User: The target is DNA polymerase III subunit chi from Methylophilaceae.

Target sequence: MTRIEFFFNVSDKLQHALQLSAKALGKRRKLLIYAQSAAEAQRFQHLLWTQDAVSFHANCSSDDALAAETPLVVMWQEGALPHDDILVNLQAEQPLWFSRFTRLIEIVGVDEADKAAARQRYRFYRDRGYEIRSFDANGGALV

Starting minibinder sequence: MSDRDVERELERLARDLFRARSEDEFRRAYLRLYVFANRHEDQVPDDFRRFFRNVSRAASRYIRSGDGNFARYLRDGDSRYARYAR

Predicted starting complex, target first:
């Protein structure tokens, strides 16, 4: 059953997603980043290539022929799911296929519209009996 | 694939990094090399592993520079990498 983690109080979602990606790739996990748009996906891919001067992370879009063998995949519209390990959701609504993944990471910004959308996603998961852990992006677990 | 065949393919894929003229072409060349090296992990020479780590470091400088010539960022003072740049 998918384990769900919410990160609250995030001032920059793409930067937080980058930090999560670096950590998970260091542990040899696979990630799918579900971006809001092609433009956001491109921004994220650029950040992956420019934020770590000592390393470069292999990545591709979800429709790439090598996606199944690529540890970090970026997607911005529904399509083939190349792996089933970690999903990072950057969309406002829950992806209906999230349960195919071992872990779902939700990121909540600081603005009220984003918090309101996140409350709806949180309620959706809770009402379906998923285990949810909550964290402050700057530190510790929230209860 | 024989060890010789793996080394030839590694060299071919590595040359595509130097032929890349955009961030996207470089990303795709890097990905192909990464995947091939992982498929044949037990056959990858140690000097190629060292080269590939240096590619990772040089890539950040290349992308930030925007100058379109990746070979420039590998050729500084390290003769081991020159065979893949030529």
């Amino acid at each position: 059953m998918t384990r769900i983690e919410f990160f609250f109080n995030v001032s920059d979602k793409l930067q937080h997603a980058l930090q999560l990606s670096a950590k998970a790739l260091g542990k040899r996990r696979k990630l799918l980043i579900y971006a809001q748009s092609a433009a956001e996906a491109q921004r994220f891919q650029h950040l992956l290539w420019t934020q770590d001067a000592v390393s470069f992370h292999a990545n591709c879009s979800s429709d790439d022929a090598l996606a199944a063998e690529t540890p970090l995949v970026v997607m911005w519209q529904e399509g083939a799911l190349p792996h089933d390990d970690i999903l990072v959701n950057l969309q406002a609504e829950q992806p209906l296929w999230f349960s195919r993944f071992t872990r779902l990471i939700e990121i909540v910004g600081v603005d009220e519209a984003d918090k309101a959308a996140a409350r709806q996603r949180y309620r959706f998961y809770r009402d379906r009996g998923y285990e949810i852990r909550s964290f402050d992006a700057n530190g510790g677990a929230l209860v | 694939m024989s060890d010789r065949d793996v080394e030839r393919e590694l060299e071919r894929l590595a040359r595509d990094l130097f032929r890349a003229r955009s961030e996207d072409e470089f990303r795709r060349a890097y990905l192909r090399l990464y995947v091939f090296a992982n498929r044949h992990e037990d056959q990858v020479p140690d000097d190629f592993r060292r080269f590939f780590r240096n590619v990772s470091r040089a890539a950040s400088r290349y992308i930030r520079s925007g100058d379109g010539n990746f070979a420039r960022y590998l050729r500084d003072g390290d003769s081991r990498y020159a065979r893949y740049a030529r």

Expert: All structures and binding outcomes discussed here are computed predictions rather than measurements.

User: The first candidate carries p.Tyr30Phe and p.Tyr62Phe. The binder's Tyr30, in helix 2, lies against the target's Trp49, Phe56 and Ala58, while Tyr62, in helix 3, has no lasting target contact. How does it fare?

Expert: It is a better predicted binder and becomes the template, the design on which further substitutions are made. Phe30 keeps the target's Phe56 and Ala58 but loses Trp49, and Phe62 stays out of contact. Dropping a hydroxyl may suit this hydrophobic patch, though neither substitution is tested alone.

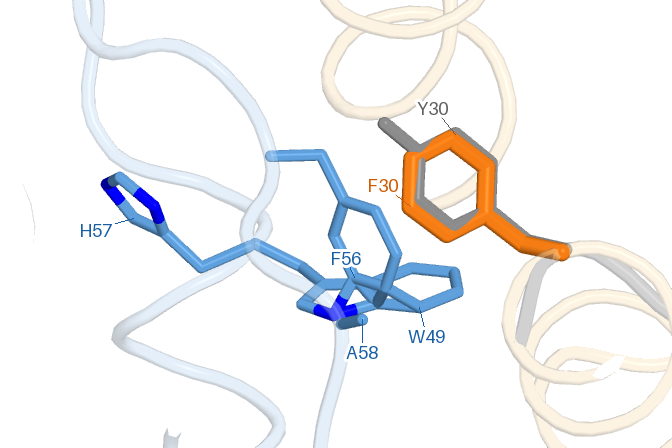
The p.Tyr30Phe site with target Trp49, Phe56, His57 and Ala58, showing the old side chain in gray, the new in orange and target residues in blue. Dashes in these pictures mark polar contacts in a single prediction; the description keeps to bonds found in a majority of the models.

User: What about p.Phe26Ala, p.Leu31Ile and p.Ala59Gly? In helix 2, Phe26 meets the target's Trp49, and Leu31 its Cys60, Leu66 and Thr70. Ala59, in helix 3, touches its Phe56.

Expert: This is a much poorer predicted binder, with no reliable placement on the target. Two substitutions remove nonpolar surface and the third reshapes it, so the hydrophobic fit may suffer in several places.

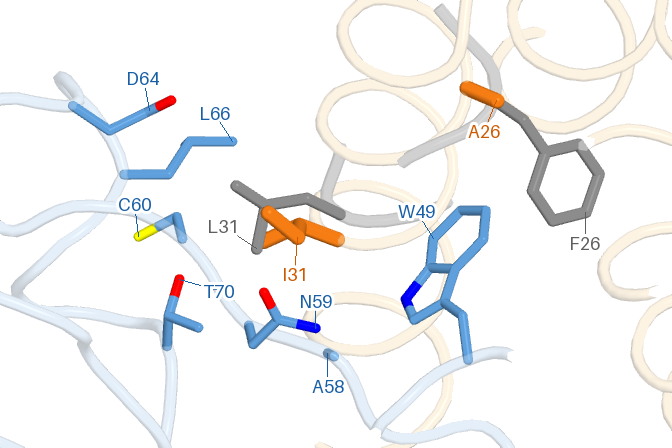
Substitutions p.Leu31Ile and p.Phe26Ala with target Trp49, Cys60, Leu66 and Thr70.

User: And p.Arg27Met alone? Arg27, in helix 2, contacts the target's Trp49 and Asn59.

Expert: That gives a poorer predicted binder. Met27 still reaches Trp49 but not Asn59. Methionine can probably stand in for arginine's nonpolar stem, but not for its long, polar tip.

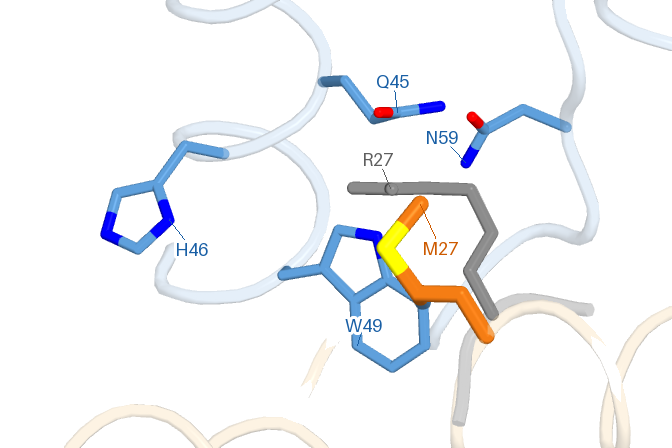
Substitution p.Arg27Met with target Gln45, His46, Trp49 and Asn59.

User: Suppose p.Phe26Leu joins p.Leu31Ser, changing the ring beside the target's Trp49 and the leucine among its Cys60, Leu66 and Thr70.

Expert: The result is a far poorer predicted binder. Leu26 retains Trp49, while Ser31 trades the leucine's contacts for a hydrogen bond to the backbone of the target's Asn59. The binder's Val35 loses target Leu66, although its Arg32 settles against that residue and its Ser56 against target Phe56. These gains probably cannot replace a well-buried leucine, and the smaller residue 26 may also cost something.

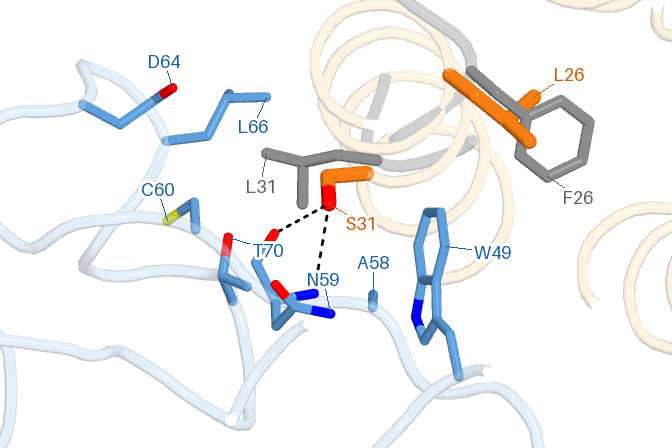
Substitutions p.Leu31Ser and p.Phe26Leu with target Trp49, Asn59, Cys60, Leu66 and Thr70.

User: How do p.Phe30Leu, p.Leu31Glu and p.Arg64Asp do? Phe30 covers the target's Phe56 and Ala58, and Leu31 its patch around Leu66. Arg64, in helix 3, rests on its Thr50 and hydrogen bonds to that backbone.

Expert: They make a much poorer predicted binder, whose position on the target is uncertain. Burying glutamate's charge in a largely nonpolar site is a plausible cause, as is losing the ring or the arginine.

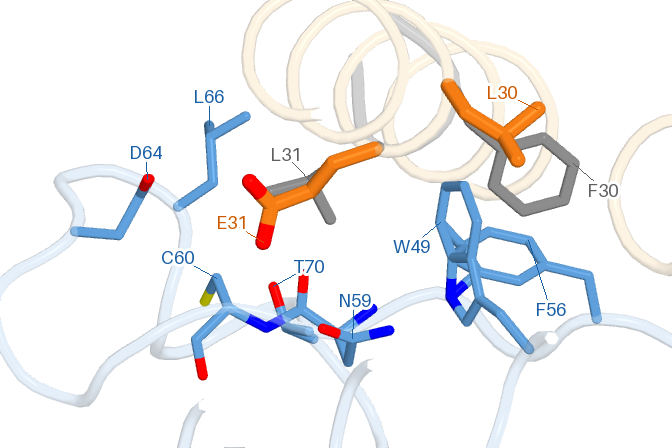
Substitutions p.Leu31Glu and p.Phe30Leu, overlaid on the template's pose, with target Trp49, Phe56, Cys60, Leu66 and Thr70.

User: Take p.Leu31Tyr, p.Arg32Ile and p.Arg39His, all in helix 2. Beside Leu31 and its patch, Arg32 grazes the target's Leu66, and Arg39 forms a salt bridge with its Glu69.

Expert: This candidate is a far poorer predicted binder and finds no dependable binding mode. Tyrosine may be too bulky for the leucine's site, and histidine, short and mostly neutral, is unlikely to preserve the salt bridge.

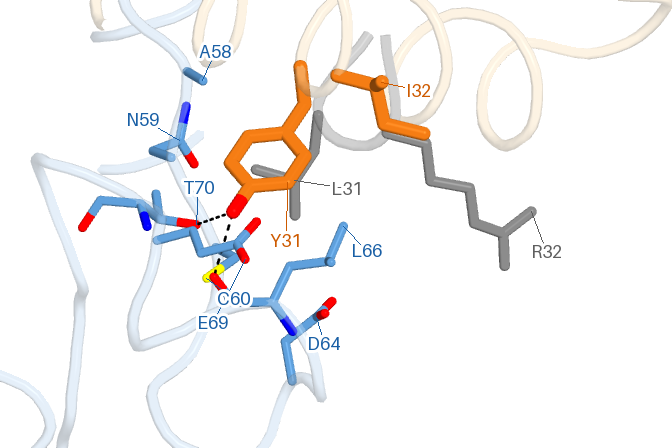
Substitutions p.Leu31Tyr and p.Arg32Ile with target Cys60, Leu66, Glu69 and Thr70.

User: What does p.Tyr34Asn do? Tyr34, in helix 2, spans the target's Ala58 and Pro71.

Expert: On its own, it produces a much poorer predicted binder. Asn34 keeps Ala58 but loses Pro71. Aromatic rings stack well against proline, and a short amide apparently cannot replace that broad surface.

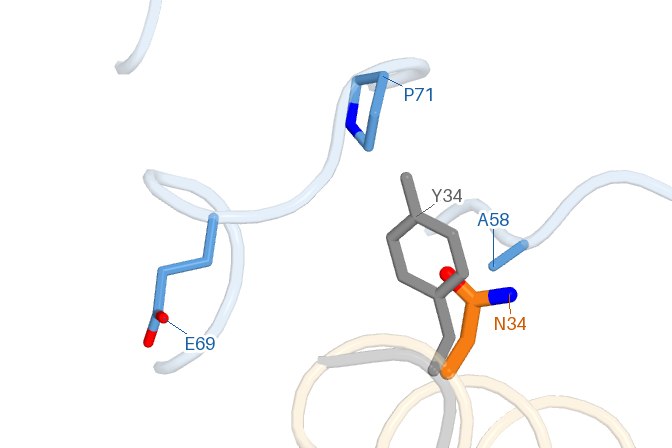
Substitution p.Tyr34Asn with target Ala58, Glu69 and Pro71.

User: Consider p.Leu31His with p.Arg64Glu. The original residues touch the target's Leu66 patch and Thr50, respectively.

Expert: The pair yields a far poorer predicted binder, without a trustworthy pose. A polar ring may fit the leucine's site badly, and the charge reversal lies near a target loop containing Asp52. Either could be responsible.

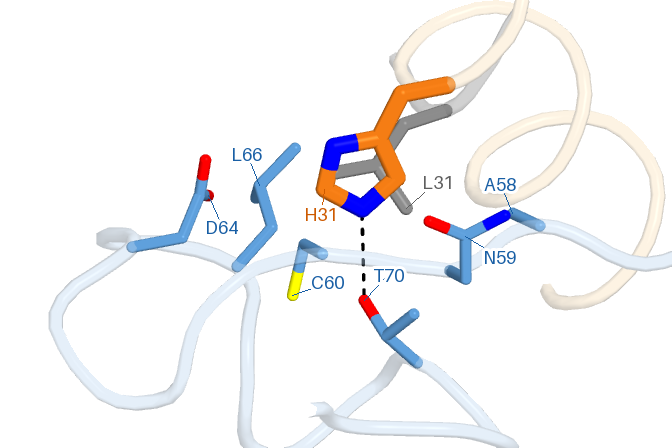
Substitution p.Leu31His with target Cys60, Leu66 and Thr70.

User: And p.Leu31Ala with p.Arg64Gln, at those same two contacts?

Expert: This too is a much poorer predicted binder that cannot be placed with confidence. Neither new residue is acidic, so repulsion is an unlikely explanation, but alanine would leave the leucine's site underfilled. Leu31 is the common thread in these large losses, although it is never changed alone.

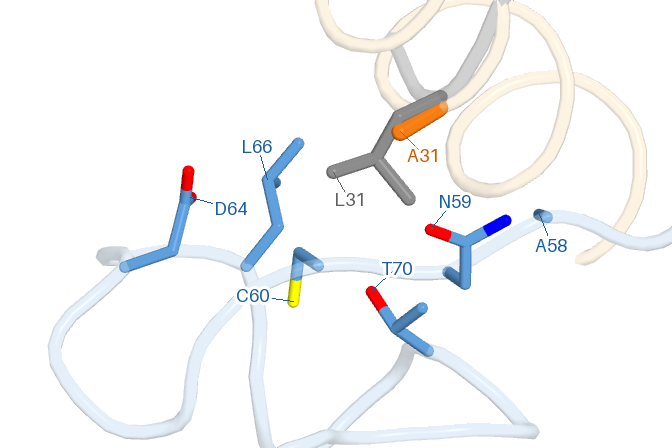
Substitution p.Leu31Ala with target Cys60, Leu66 and Thr70.

User: How about p.Ile63Asn? Ile63, in helix 3, leans on the target's Trp49 and Thr50.

Expert: It is a better predicted binder and becomes the template. Asn63 stays against Trp49 and hydrogen bonds to its backbone. The binder's Arg27 moves from target Trp49 to Phe56, its Ser60 bonds to the backbone of target Gln51, and its Arg64 no longer rests on Thr50. A small polar residue seems to suit this helix end, where backbone groups are accessible, though the rearrangement may matter as much as the new bond.

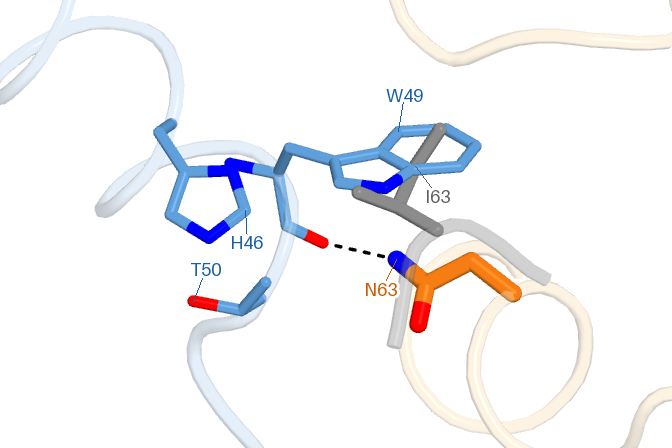
Substitution p.Ile63Asn with target His46, Trp49 and Thr50.

User: Now p.Glu23Leu and p.Arg57Lys. Glu23, in helix 2, hydrogen bonds to the side chain and backbone of the target's His46 and also touches Trp49. Arg57, in helix 3, just brushes its Ser55.

Expert: Together they give a far poorer predicted binder. Leu23 only skims His46, and Lys57 has no persistent contact. The binder's Arg27 returns to target Trp49, leaving Phe56 and Asn59, and its Ser56 loses a backbone hydrogen bond with Phe56. Leucine cannot make glutamate's hydrogen bonds, so it is the likelier cause, though it is not isolated.

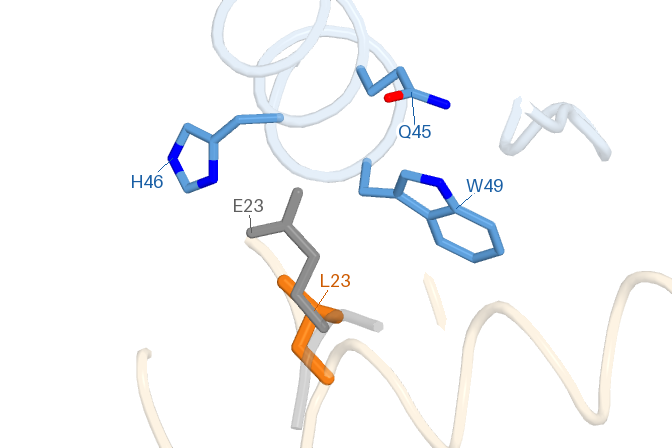
Substitution p.Glu23Leu with target Gln45, His46 and Trp49.

User: What of p.Asp5Glu, p.Arg32Glu and p.Ala58Asn? The binder's Asp5, in helix 1, and Ala58, in helix 3, make no regular target contact, and Arg32 grazes the target's Leu66.

Expert: This is a better predicted binder, and the template takes on all three. Glu5 and Asn58 stay clear of the target, Glu32 still only grazes Leu66, and the binder's Arg27 picks up target Gln45. The contacts do not really explain the gain.

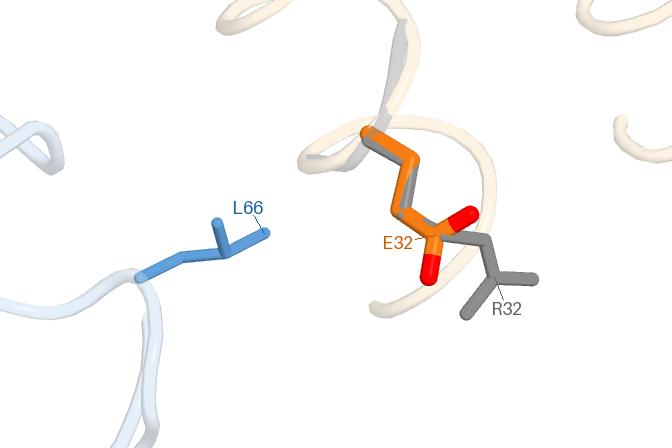
Substitution p.Arg32Glu with target Leu66.

User: Then p.Arg27Ile with p.Arg64Glu? Arg27 now contacts the target's Gln45, Phe56 and Asn59, and Arg64 forms a salt bridge with its Asp52.

Expert: The candidate is a poorer predicted binder. Ile27 keeps only Phe56, and Glu64 puts a negative charge close to Asp52. Both the shorter reach and the repulsion could contribute.

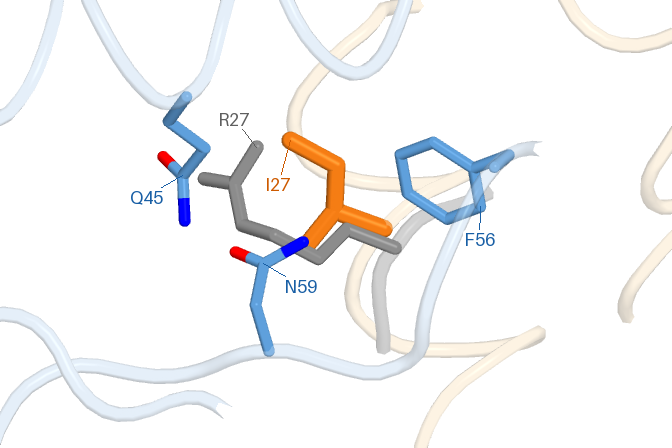
Substitution p.Arg27Ile with target Gln45, Phe56 and Asn59.

User: And p.Arg27Lys, at that same contact with the target's Gln45, Phe56 and Asn59?

Expert: A poorer predicted binder results. Lys27 touches Phe56 but neither Gln45 nor Asn59. Positive charge is evidently not enough, which suggests that arginine's length and broad, flat guanidinium group matter.

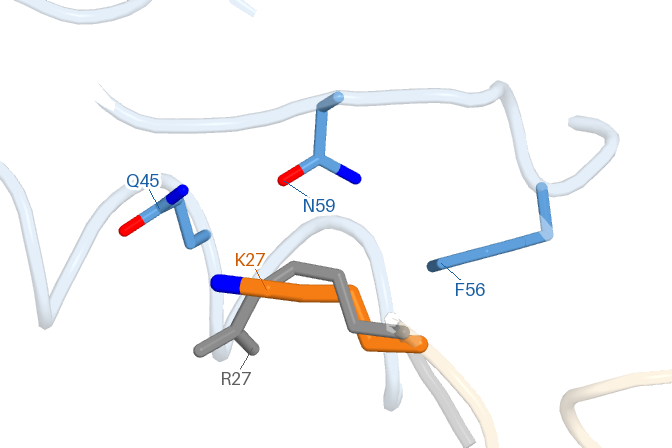
Substitution p.Arg27Lys with target Gln45, Phe56 and Asn59.

User: Another candidate combines p.Arg27Tyr, p.Ser56Val and p.Asn63Val. Arg27 has the contacts just described, and Asn63 sits against the target's Trp49. Ser56, in helix 3, hydrogen bonds to the backbone of its Phe56, partly through its own backbone.

Expert: It is a much poorer predicted binder. Tyr27 meets the target's Trp49 and Phe56, but Val56 only brushes its Val54 and Phe56, and Val63 its Thr50 and Phe56. The binder's Glu23 loses target His46 and Trp49. Its Phe30 gains Trp49, its Leu31 gains Asn59, and its Glu41 forms a salt bridge with target Arg28. The binder appears to shift, with new contacts failing to make up for lost hydrogen bonds.

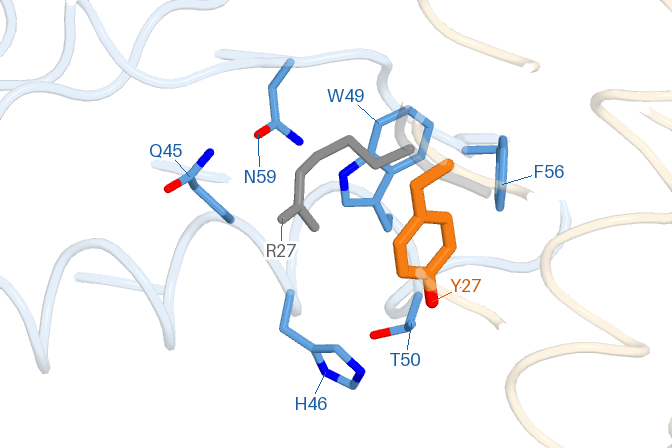
Substitution p.Arg27Tyr with target Gln45, His46, Trp49, Phe56 and Asn59.

User: What happens with p.Phe26Arg, p.Arg39Ile and p.Asn63Val? Phe26 lies against the target's Trp49 and Phe56, Arg39 pairs with its Glu69, and Asn63 touches its Trp49.

Expert: They produce a far poorer predicted binder with no credible pose. A charge enters an aromatic cluster, a salt bridge becomes impossible and position 63 turns nonpolar. Any of these might do the damage.

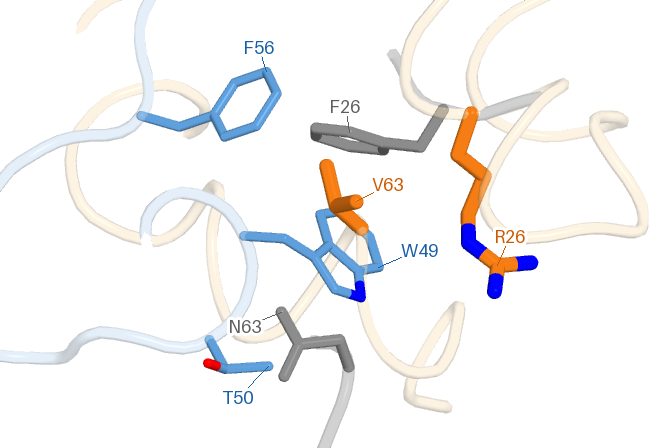
Substitutions p.Asn63Val and p.Phe26Arg, overlaid on the template's pose, with target Trp49, Thr50 and Phe56.

User: And p.Phe26Tyr, p.Ser56Arg and p.Ser60Gln? Phe26 touches the target's Trp49 and Phe56, and Ser56 bonds to that Phe56 backbone. Ser60, in helix 3, sits against its Thr50 and Asp52, hydrogen bonding to the latter.

Expert: This one is a poorer predicted binder. Tyr26 keeps only Trp49. Arg56 still bonds to the Phe56 backbone, but the backbone-to-backbone link is gone, and Gln60 merely skims the target's Ala53. Small residues may let helix 3 approach this loop more closely, though the added hydroxyl at 26 could also contribute.

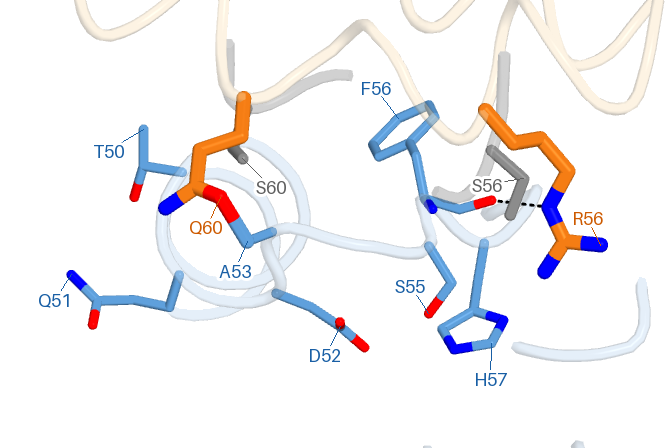
Substitutions p.Ser60Gln and p.Ser56Arg with target Thr50, Asp52, Ala53 and Phe56.

User: How does p.Arg27Leu fare with p.Asn63Ser? Arg27 reaches the target's Gln45, Phe56 and Asn59, and Asn63 its Trp49.

Expert: It is a poorer predicted binder. Leu27 retains only Phe56, and the binder's Phe30 loses target His57. Ser63 touches Trp49 and Thr50 and hydrogen bonds to the Trp49 backbone. Since the serine stays engaged and other replacements of Arg27 also fall short, the leucine is the likelier cause.

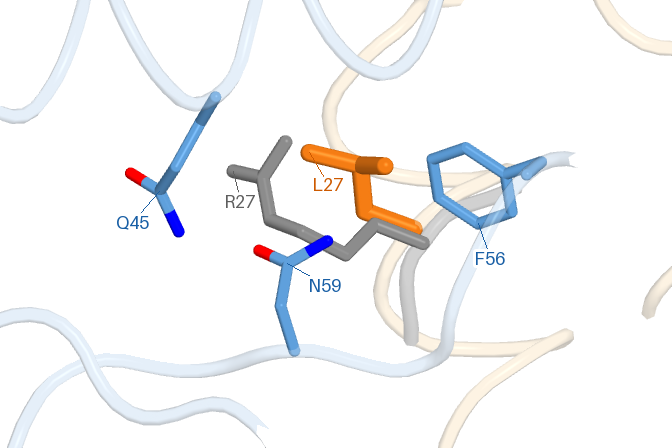
Substitution p.Arg27Leu with target Gln45, Phe56 and Asn59.

User: Which design is best overall, and what does this target want?

Expert: The best is the template carrying p.Asp5Glu, p.Tyr30Phe, p.Arg32Glu, p.Ala58Asn, p.Tyr62Phe and p.Ile63Asn. It is a far better predicted binder than the start, with a confidently modelled interface.

Its sequence: MSDREVERELERLARDLFRARSEDEFRRAFLELYVFANRHEDQVPDDFRRFFRNVSRNASRFNRSGDGNFARYLRDGDSRYARYAR

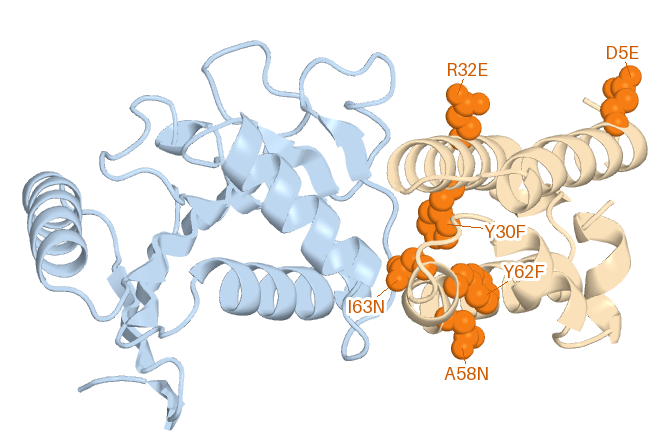
The final complex, with the target in pale blue, the binder in pale orange and side chains that differ from the start as orange spheres.

The predictions favor a hydrophobic face on the binder's helix 2. Phe26 and Phe30 cover the target's Trp49, Phe56 and Ala58 region, Leu31 fills the site among its Cys60, Leu66 and Thr70, Val35 adjoins its Leu66, and Tyr34 reaches its Pro71.

Around that face, they favor specific polar partners: the binder's Glu23 for target His46, Arg27 for Gln45 and Asn59, Arg28 for Asp64, and Arg39 for Glu69. On helix 3, they favor small residues at 56, 59 and 60 against the target's loop from Asp52 to Phe56, a small polar residue such as asparagine at 63 beside its Trp49, and arginine at 64 for its Asp52.

The clearest things to avoid, from single substitutions, are replacing Arg27, even with lysine, and exchanging the Tyr34 ring for a short polar side chain. Less certainly, the predictions disfavor changing Leu31 or Phe26, removing the hydrogen bonds of Glu23, enlarging the serines at 56 and 60, and placing an acid at 64.